# Reshaping a Minibinder for an Aphanomyces Methyltransferase

The target is calmodulin-lysine N-methyltransferase from Aphanomyces, possibly a single domain of it: MVASILGAKHVVITEQPELVPLLRTNIRRNFPDGGVTATALSWGVAATNAFCDSFGAFDVVLSCDCIYQPLYGESWRALAVTMDVLCKRNPACVVLVSVERRHEDGIDAFLAYLPEATSLHATLYRTIPKIKKSLGDEGVGLELYRITLIQQ

The starting design is a 90-residue minibinder: MTLILLKKKKKKNKKKDKEKKKEIEEEIEKQLIQLNQEIDVIEEENIGDISQILIHLQVIVLIMELNDFSDSLRKQLDELYDRVKELSNR

Predicted structure:
């Protein structure tokens, strides 16, 4: 489920609009004490600014396996500018991204896009060892990136 | 396509609430035990549940990076991750 741990004052979970009703049902069941809100967010500058106008600024953003070009196309372009808006709203904001490396996943393109299109800096923070396949396969590893606003 | 956004409670308490850190470690260990139990009952007809378990693990990994937790807990996480990836590779 979602991280209700660590004393977060408020947690907002976003999804595509059509998935929000299901997400709200799951939150009600798993977090009856409140403190977790589900809402729609389409990625992009205008939508993210409107989102922040409603919810304020955030200190931590978690993105888990949101970049996979065969399934999601180049949506990572919109994701990058969404992160840029979030970090500009709170320069102390840290974005943590976990990705699984797959064939043609688009992760390197996303990482190259960040300095081109945003004021964000990404650092590979941790790699979880790849799992040895019993049938001898390429490594599938988990990579964690820390993304922050470049300060002057 | 899910983003999880958090507002922290306060600024001054970001350091050593030793008792709070212990409570968080216990909750994480409880969740790892629960995930292991979910893996134990994975069969061919519910193998699709693996993707939810993997997402849950990634969230725990990210949470542990926000806090410097024990090596024992990190080892439990890494072992569980290996179990999940073994199953997902069929």
């Amino acid at each position: 489920m979602v991280a209700s741990i660590l004393g977060a004052k408020h947690v907002v979970i976003t999804e595509q609009p059509e998935l929000v009703p299901l997400l709200r049902t799951n939150i009600r069941r798993n977090f009856p004490d409140g403190g977790v809100t589900a809402t729609a967010l389409s990625w992009g500058v205008a939508a993210t600014n409107a989102f922040c106008d409603s919810f304020g600024a955030f200190d931590v953003v978690l993105s888990c396996d949101c970049i996979y070009q065969p399934l999601y196309g180049e949506s990572w372009r919109a994701l990058a500018v969404t992160m840029d808006v979030l970090c500009k709203r709170n320069p102390a904001c840290v974005v943590l991204v976990s990705v699984e490396r797959r064939h043609e996943d688009g992760i390197d393109a996303f990482l190259a896009y960040l300095p081109e299109a945003t004021s964000l800096h990404a650092t590979l923070y941790r790699t979880i060892p790849k799992i040895k396949k019993s049938l001898g396969d390429e490594g599938v590893g988990l990579e964690l990136y820390r993304i922050t606003l470049i300060q002057q | 396509m899910t983003l999880i956004l958090l507002k922290k409670k306060k600024k001054k308490n970001k350091k050593k609430d030793k008792e709070k850190k212990k409570e968080i470690e216990e909750e994480i260990e409880k969740q790892l035990i629960q995930l292991n139990q979910e893996i134990d009952v994975i069969e061919e007809e519910n193998i699709g549940d693996i993707s939810q378990i993997l997402i849950h693990l990634q969230v725990i990994v990210l949470i542990m990076e926000l806090n410097d937790f024990s090596d024992s807990l990190r080892k439990q996480l890494d072992e569980l991750y290996d179990r999940v990836k073994e199953l997902s590779n069929r």

The target site includes strands bearing Val12, Leu62, Leu96 and Leu144, helices bearing Phe51 and Leu79, and loop residues such as Leu6 and Trp43. The binder has an N-terminal strand and three helices, and at first has no reliably modelled position on the target.

All structures and binding effects here are computed, and only experiments could confirm them. Each round alters the parent sequence, meaning the best design so far, and is judged against it.

## Round 1: I24G and E27V

These replacements in the binder's first helix are predicted to be harmless, but bring no advantage. The new Val27 rests against target Ile5, which Gly24 only grazes. This small nonpolar contact is apparently not enough, and the starting design remains the parent.

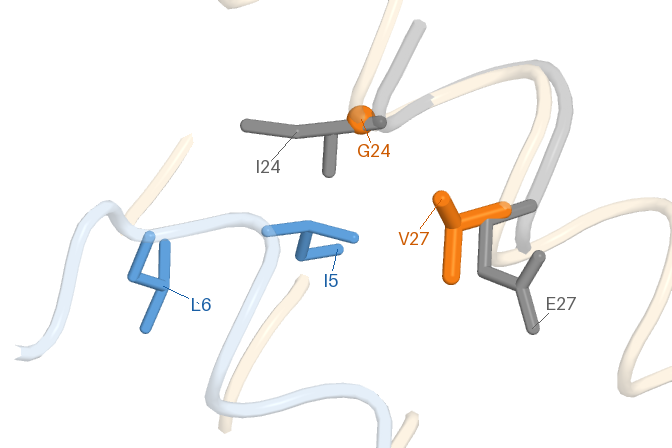
I24G and E27V are shown near target Ile5 and Leu6, with old side chains gray, new ones orange and target residues blue. The close-ups each come from a single predicted structure, whose polar contacts are dashed; the text goes by what most predictions agree on, which may be fewer bonds.

## Round 2: I4V and E65I

The calculation disfavors this pair. One replacement shortens a side chain on the binder's strand, and the other removes a charge from its second helix. Neither parent nor variant docks convincingly, so contacts cannot explain the decline.

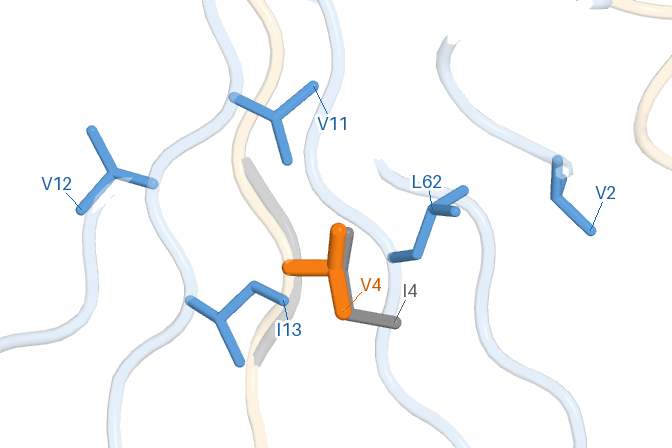
I4V is shown with target Val12, Ile13 and Leu62.

## Round 3: L3E

L3E is predicted to be harmful and is dropped. It puts a carboxylate in place of a hydrocarbon on the binder's strand. Burying such a charge would be costly, but without a dependable model of the complex, that explanation is conjecture.

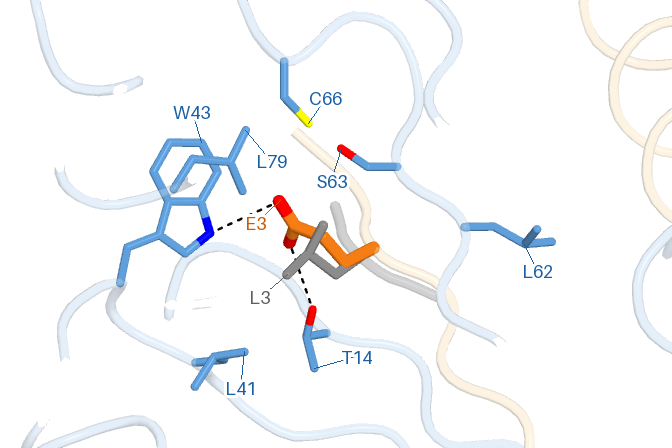
L3E is shown with target Thr14, Trp43 and Leu79.

## Round 4: E65L and D78N

Together, these replacements are disfavored by the calculation. They remove acidic groups from the binder's second and third helices, and the binding position stays unresolved. Both variants lacking Glu65 have now lost ground, although each carries a second change that could be responsible.

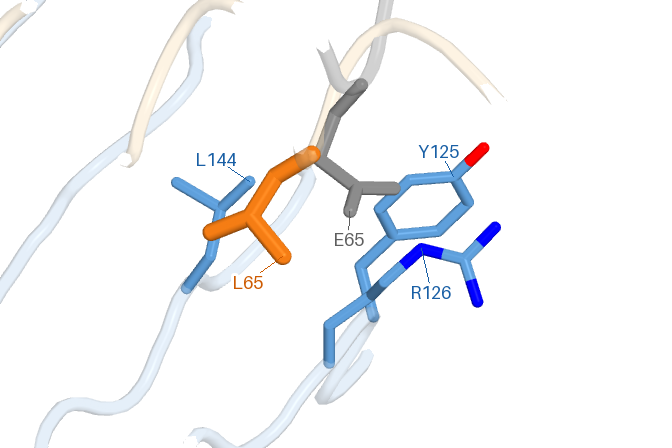
E65L is shown with target Tyr125, Arg126 and Leu144.

## Round 5: K8S, I24V and L66F

This combination makes little predicted difference. It shortens side chains on the binder's strand and first helix and adds an aromatic ring to the second helix. No trustworthy interface emerges, and the parent sequence stands.

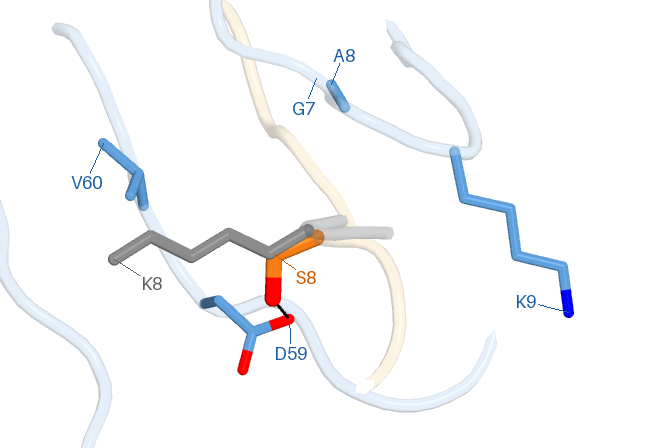
K8S is shown with target Ala8, Asp59 and Val60.

## Round 6: L62E and Y81F

The calculation favors this pair, which gives a new parent sequence. The binder now takes up a defined position. Glu62, in its second helix, forms a salt bridge with target Arg146, while Phe81, in its third, lies against target Arg126.

Charge pairing could help orient the binder, and a ring without a hydroxyl is easier to bury. Either may account for the gain.

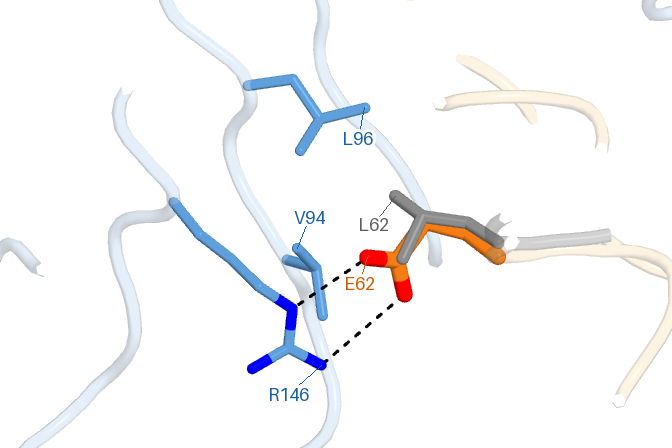
L62E is shown in superposed designs with target Val94, Leu96 and Arg146.

## Round 7: T2N and K7L

These replacements are predicted to be harmful, so neither is kept. In the parent, binder Thr2 hydrogen-bonds to target Glu15. Binder Lys7 pairs its backbone with target Lys9 and His10, lies against Phe58 and hydrogen-bonds to the backbone of Phe55.

The variant no longer docks reliably. Leucine lacks lysine's hydrogen-bonding tip, and asparagine presents its polar group differently from threonine, so either end of the strand may have loosened.

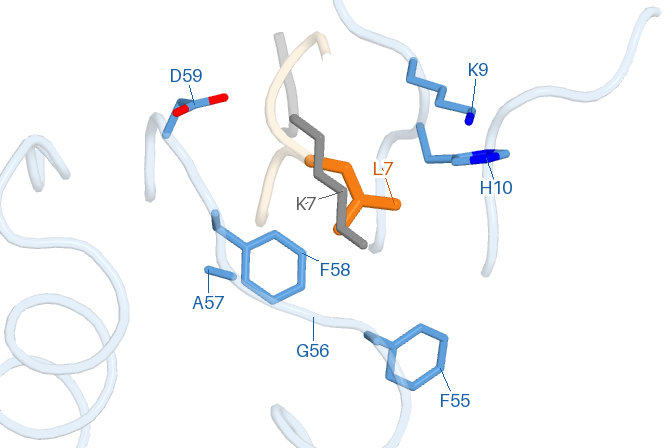
K7L is shown with target His10, Phe55 and Phe58.

## Round 8: I4L and L54I

The calculation strongly disfavors this exchange of isomers, and it is discarded. In the parent, binder Ile4 contacts target Ile13 and Leu62 and shares backbone hydrogen bonding with the latter. Binder Leu54, in the second helix, meets target Arg126 and Leu144.

With the replacements, the modelled arrangement becomes uncertain. Isoleucine branches near the backbone and generally suits strands, while leucine suits helices. Both changes run against those preferences, which may explain a large effect with no change in size.

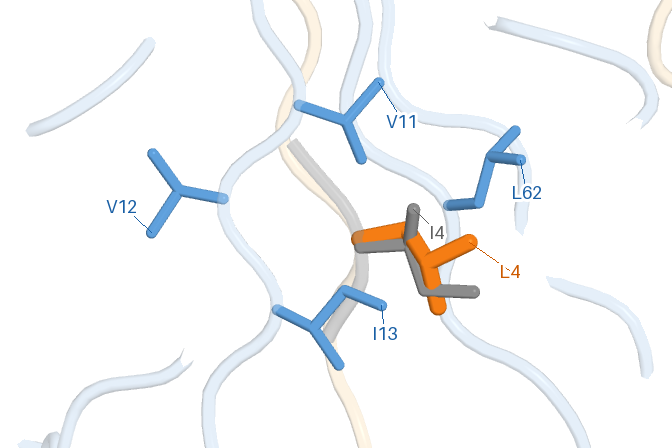
I4L is shown with target Val11, Ile13 and Leu62.

## Round 9: M1I, L3Y and I55V

This set is predicted to be very harmful and is rejected. The parent's Met1 nestles against target Trp43, Cys66 and Tyr72, and its Leu3 against Trp43, Ser63 and Leu79. Its Ile55, in the second helix, touches target Leu62, Cys64, Leu96 and Leu144.

No credible complex survives. Tyrosine may crowd the space around position 3, isoleucine lacks methionine's reach, and valine may leave a gap, but their effects cannot be separated.

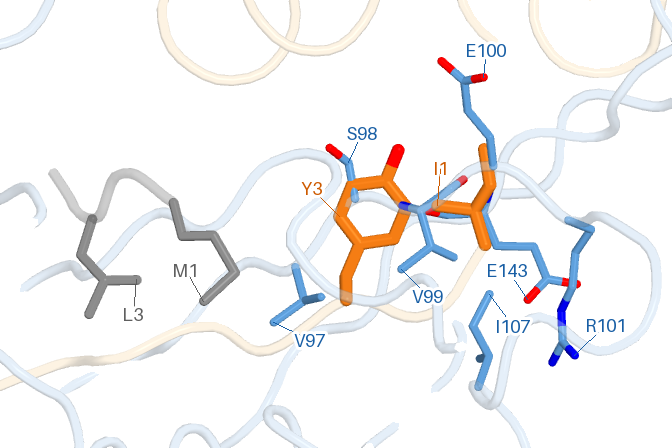
L3Y and M1I are shown in superposed designs with target Val97, Glu100 and Arg101.

## Round 10: K9L and Q31N

The calculation is essentially indifferent to this pair, and the parent is retained. In the loop after the binder's strand, Lys9 contacts target Gly7, Ala8 and Lys9. Leucine keeps the Ala8 contact and trades a backbone hydrogen bond with Gly7 for one with Asp59.

In the first helix, Asn31 touches target Leu6 just as Gln31 does. Binder Glu62 also settles against target Arg146, but the exchanges appear to balance out.

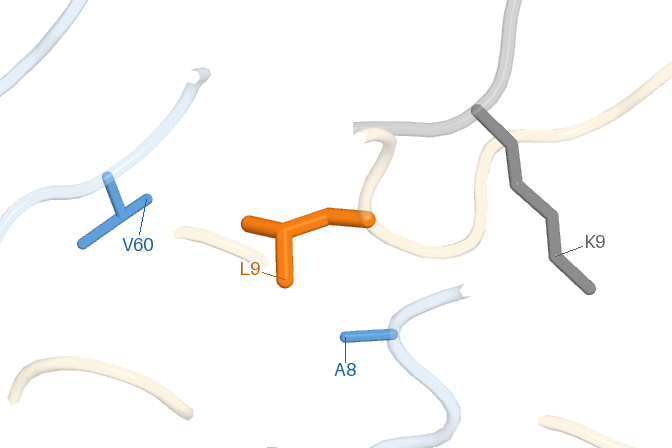
K9L is shown in superposed designs with target Ala8 and Val60.

## Round 11: L6M and K85Q

These replacements are predicted to be helpful, and both enter the parent sequence. On the binder's strand, Met6 preserves leucine's backbone pairing with target Asp59 and Val60 and its packing against Val60 and Leu62. The longer side chain also reaches Val2. In the third helix, Gln85 hydrogen-bonds to the backbone of target Thr127, whereas lysine has no lasting partner.

Binder Ile47 gains contacts with target Glu100, Val140 and Leu142, while a few others lapse, including that of binder Leu3 with target Leu79. The benefit may therefore be spread across the interface.

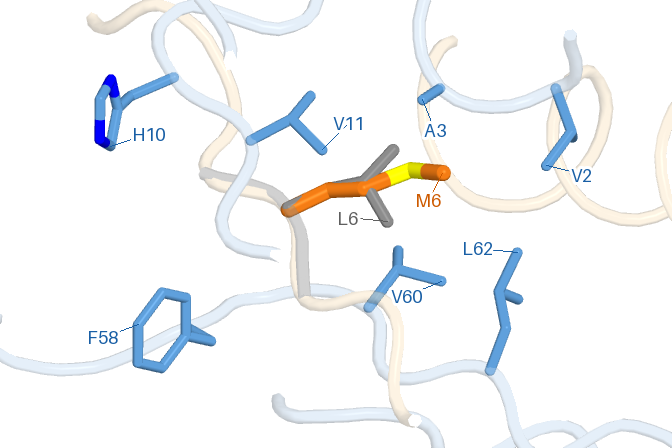
L6M is shown with target Val2, Val60 and Leu62.

## Round 12: L3M and N67Y

The pair is heavily disfavored by the calculation and is set aside. The parent's Leu3 pairs its backbone with target Thr14 and contacts Trp43 and Ser63, while its loop residue Asn67 has no consistent partner.

The variant's position on the target becomes unclear. Every variant replacing Leu3 has fared worse, suggesting a preference for leucine's shape, though the new tyrosine could also be at fault here.

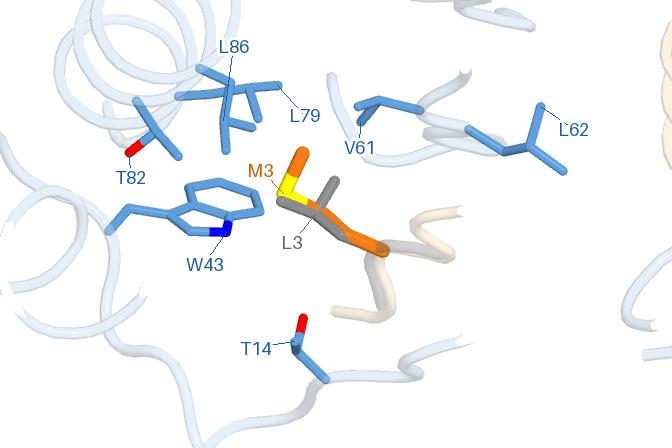
L3M is shown with target Thr14, Trp43 and Leu79.

## Round 13: K8L

K8L is favored by the calculation and carried forward. At the end of the binder's strand, Leu8 keeps lysine's contact and backbone hydrogen bond with target Asp59, and adds packing against Ala8 and Val60. Binder Leu3 regains target Leu79, and binder Lys7 and Ile55 pick up target His10 and Leu96, respectively.

This lone replacement earns the credit. Despite the nearby aspartate, nonpolar coverage seems more useful here than positive charge. Serine, tried with other changes in round 5, offers little such surface.

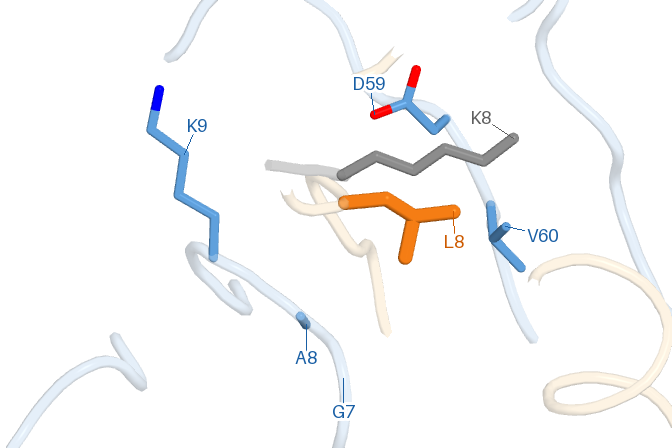
K8L is shown with target Ala8, Asp59 and Val60.

## Round 14: E62L, L77W and S88R

This trio is predicted to be helpful and becomes part of the parent sequence. The binder shifts on the target. Back as leucine, its residue 62 gives up the Arg146 salt bridge and lies against target Leu62, Leu96, Val97 and Ser98.

In the third helix, Trp77 reaches target Ile128 and Leu142, where leucine makes no stable contact. Arg88 exchanges serine's contact with target Pro129 for a salt bridge with Glu100. Binder Gln58 gains hydrogen bonds to target Asp65 and Ser98, while binder Met1 loses its backbone bond to Glu15.

Broader nonpolar packing plausibly outweighs the losses. Glu62 is evidently dispensable in this setting, whatever it contributes in round 6.

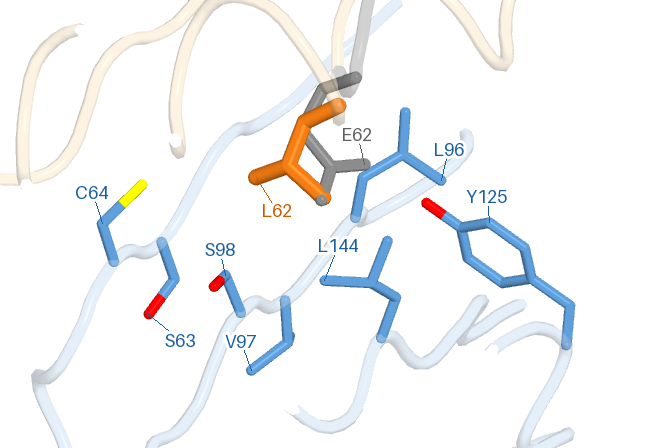
E62L is shown in superposed designs with target Leu96, Val97 and Ser98.

## Round 15: L5H and R74Y

The calculation favors both replacements taken together, and they are kept. On the binder's strand, His5 retains leucine's backbone pairing with target Val12 and its contacts with Phe51, Phe58 and Leu86. It loses Val61 but gains packing against Val12 and Thr14, along with a hydrogen bond to Thr14.

In the third helix, Arg74 sits close to the like-charged target Arg126, whereas Tyr74 rests against it. Binder Leu62, Ile63 and Asp82 also gain contacts with target Leu144, Leu6 and Ile131, respectively. Relieved repulsion, the new hydrogen bond or both may explain the improvement.

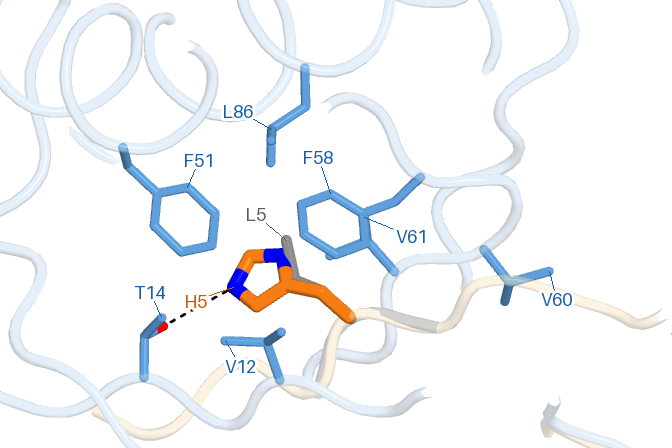
L5H is shown with target Val12, Thr14, Phe51 and Phe58.

## What the target wants from a binder

The best design is the product of round 15, which the calculation favors by a wide margin over the start and places on the target with confidence: MTLIHMKLKKKKNKKKDKEKKKEIEEEIEKQLIQLNQEIDVIEEENIGDISQILIHLQVIVLIMELNDFSDSLYKQWDELFDRVQELRNR

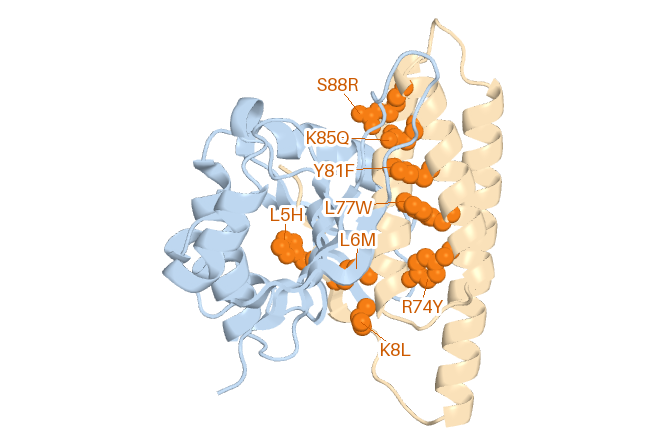
The final complex shows the target in pale blue, the binder in pale orange and side chains differing from the start as orange spheres.

The predictions favor a binder strand that pairs its backbone with target Lys9 to Thr14 on one side and Asp59 to Leu62 on the other. Its favored side chains are nonpolar at Met1, Leu3, Ile4, Met6 and Leu8, with Thr2 and Lys7 supplying hydrogen bonds. His5 combines a ring near the target's phenylalanines with a polar group for Thr14.

Among the binder's helices, Ile24 and Ile28 cover target Leu6, while Val61, Leu62, Ile63 and Leu66 cover the nonpolar surface around target Val60, Leu62, Leu96 and Leu144. The aromatic Tyr74, Trp77 and Phe81 lie along target Arg126, Ile128 and Leu142. Binder Gln58 and Gln85 add hydrogen bonds, and binder Glu65 and Arg88 form salt bridges with target Arg146 and Glu100, respectively.

The predictions argue against replacing binder Leu3 or Glu65, altering the branching at positions 4 and 54, removing the hydrogen-bonding tip of Lys7, or placing positive charge beside target Arg126. Most of these cautions come from combined replacements, so they hold more firmly for the combinations than for any one residue.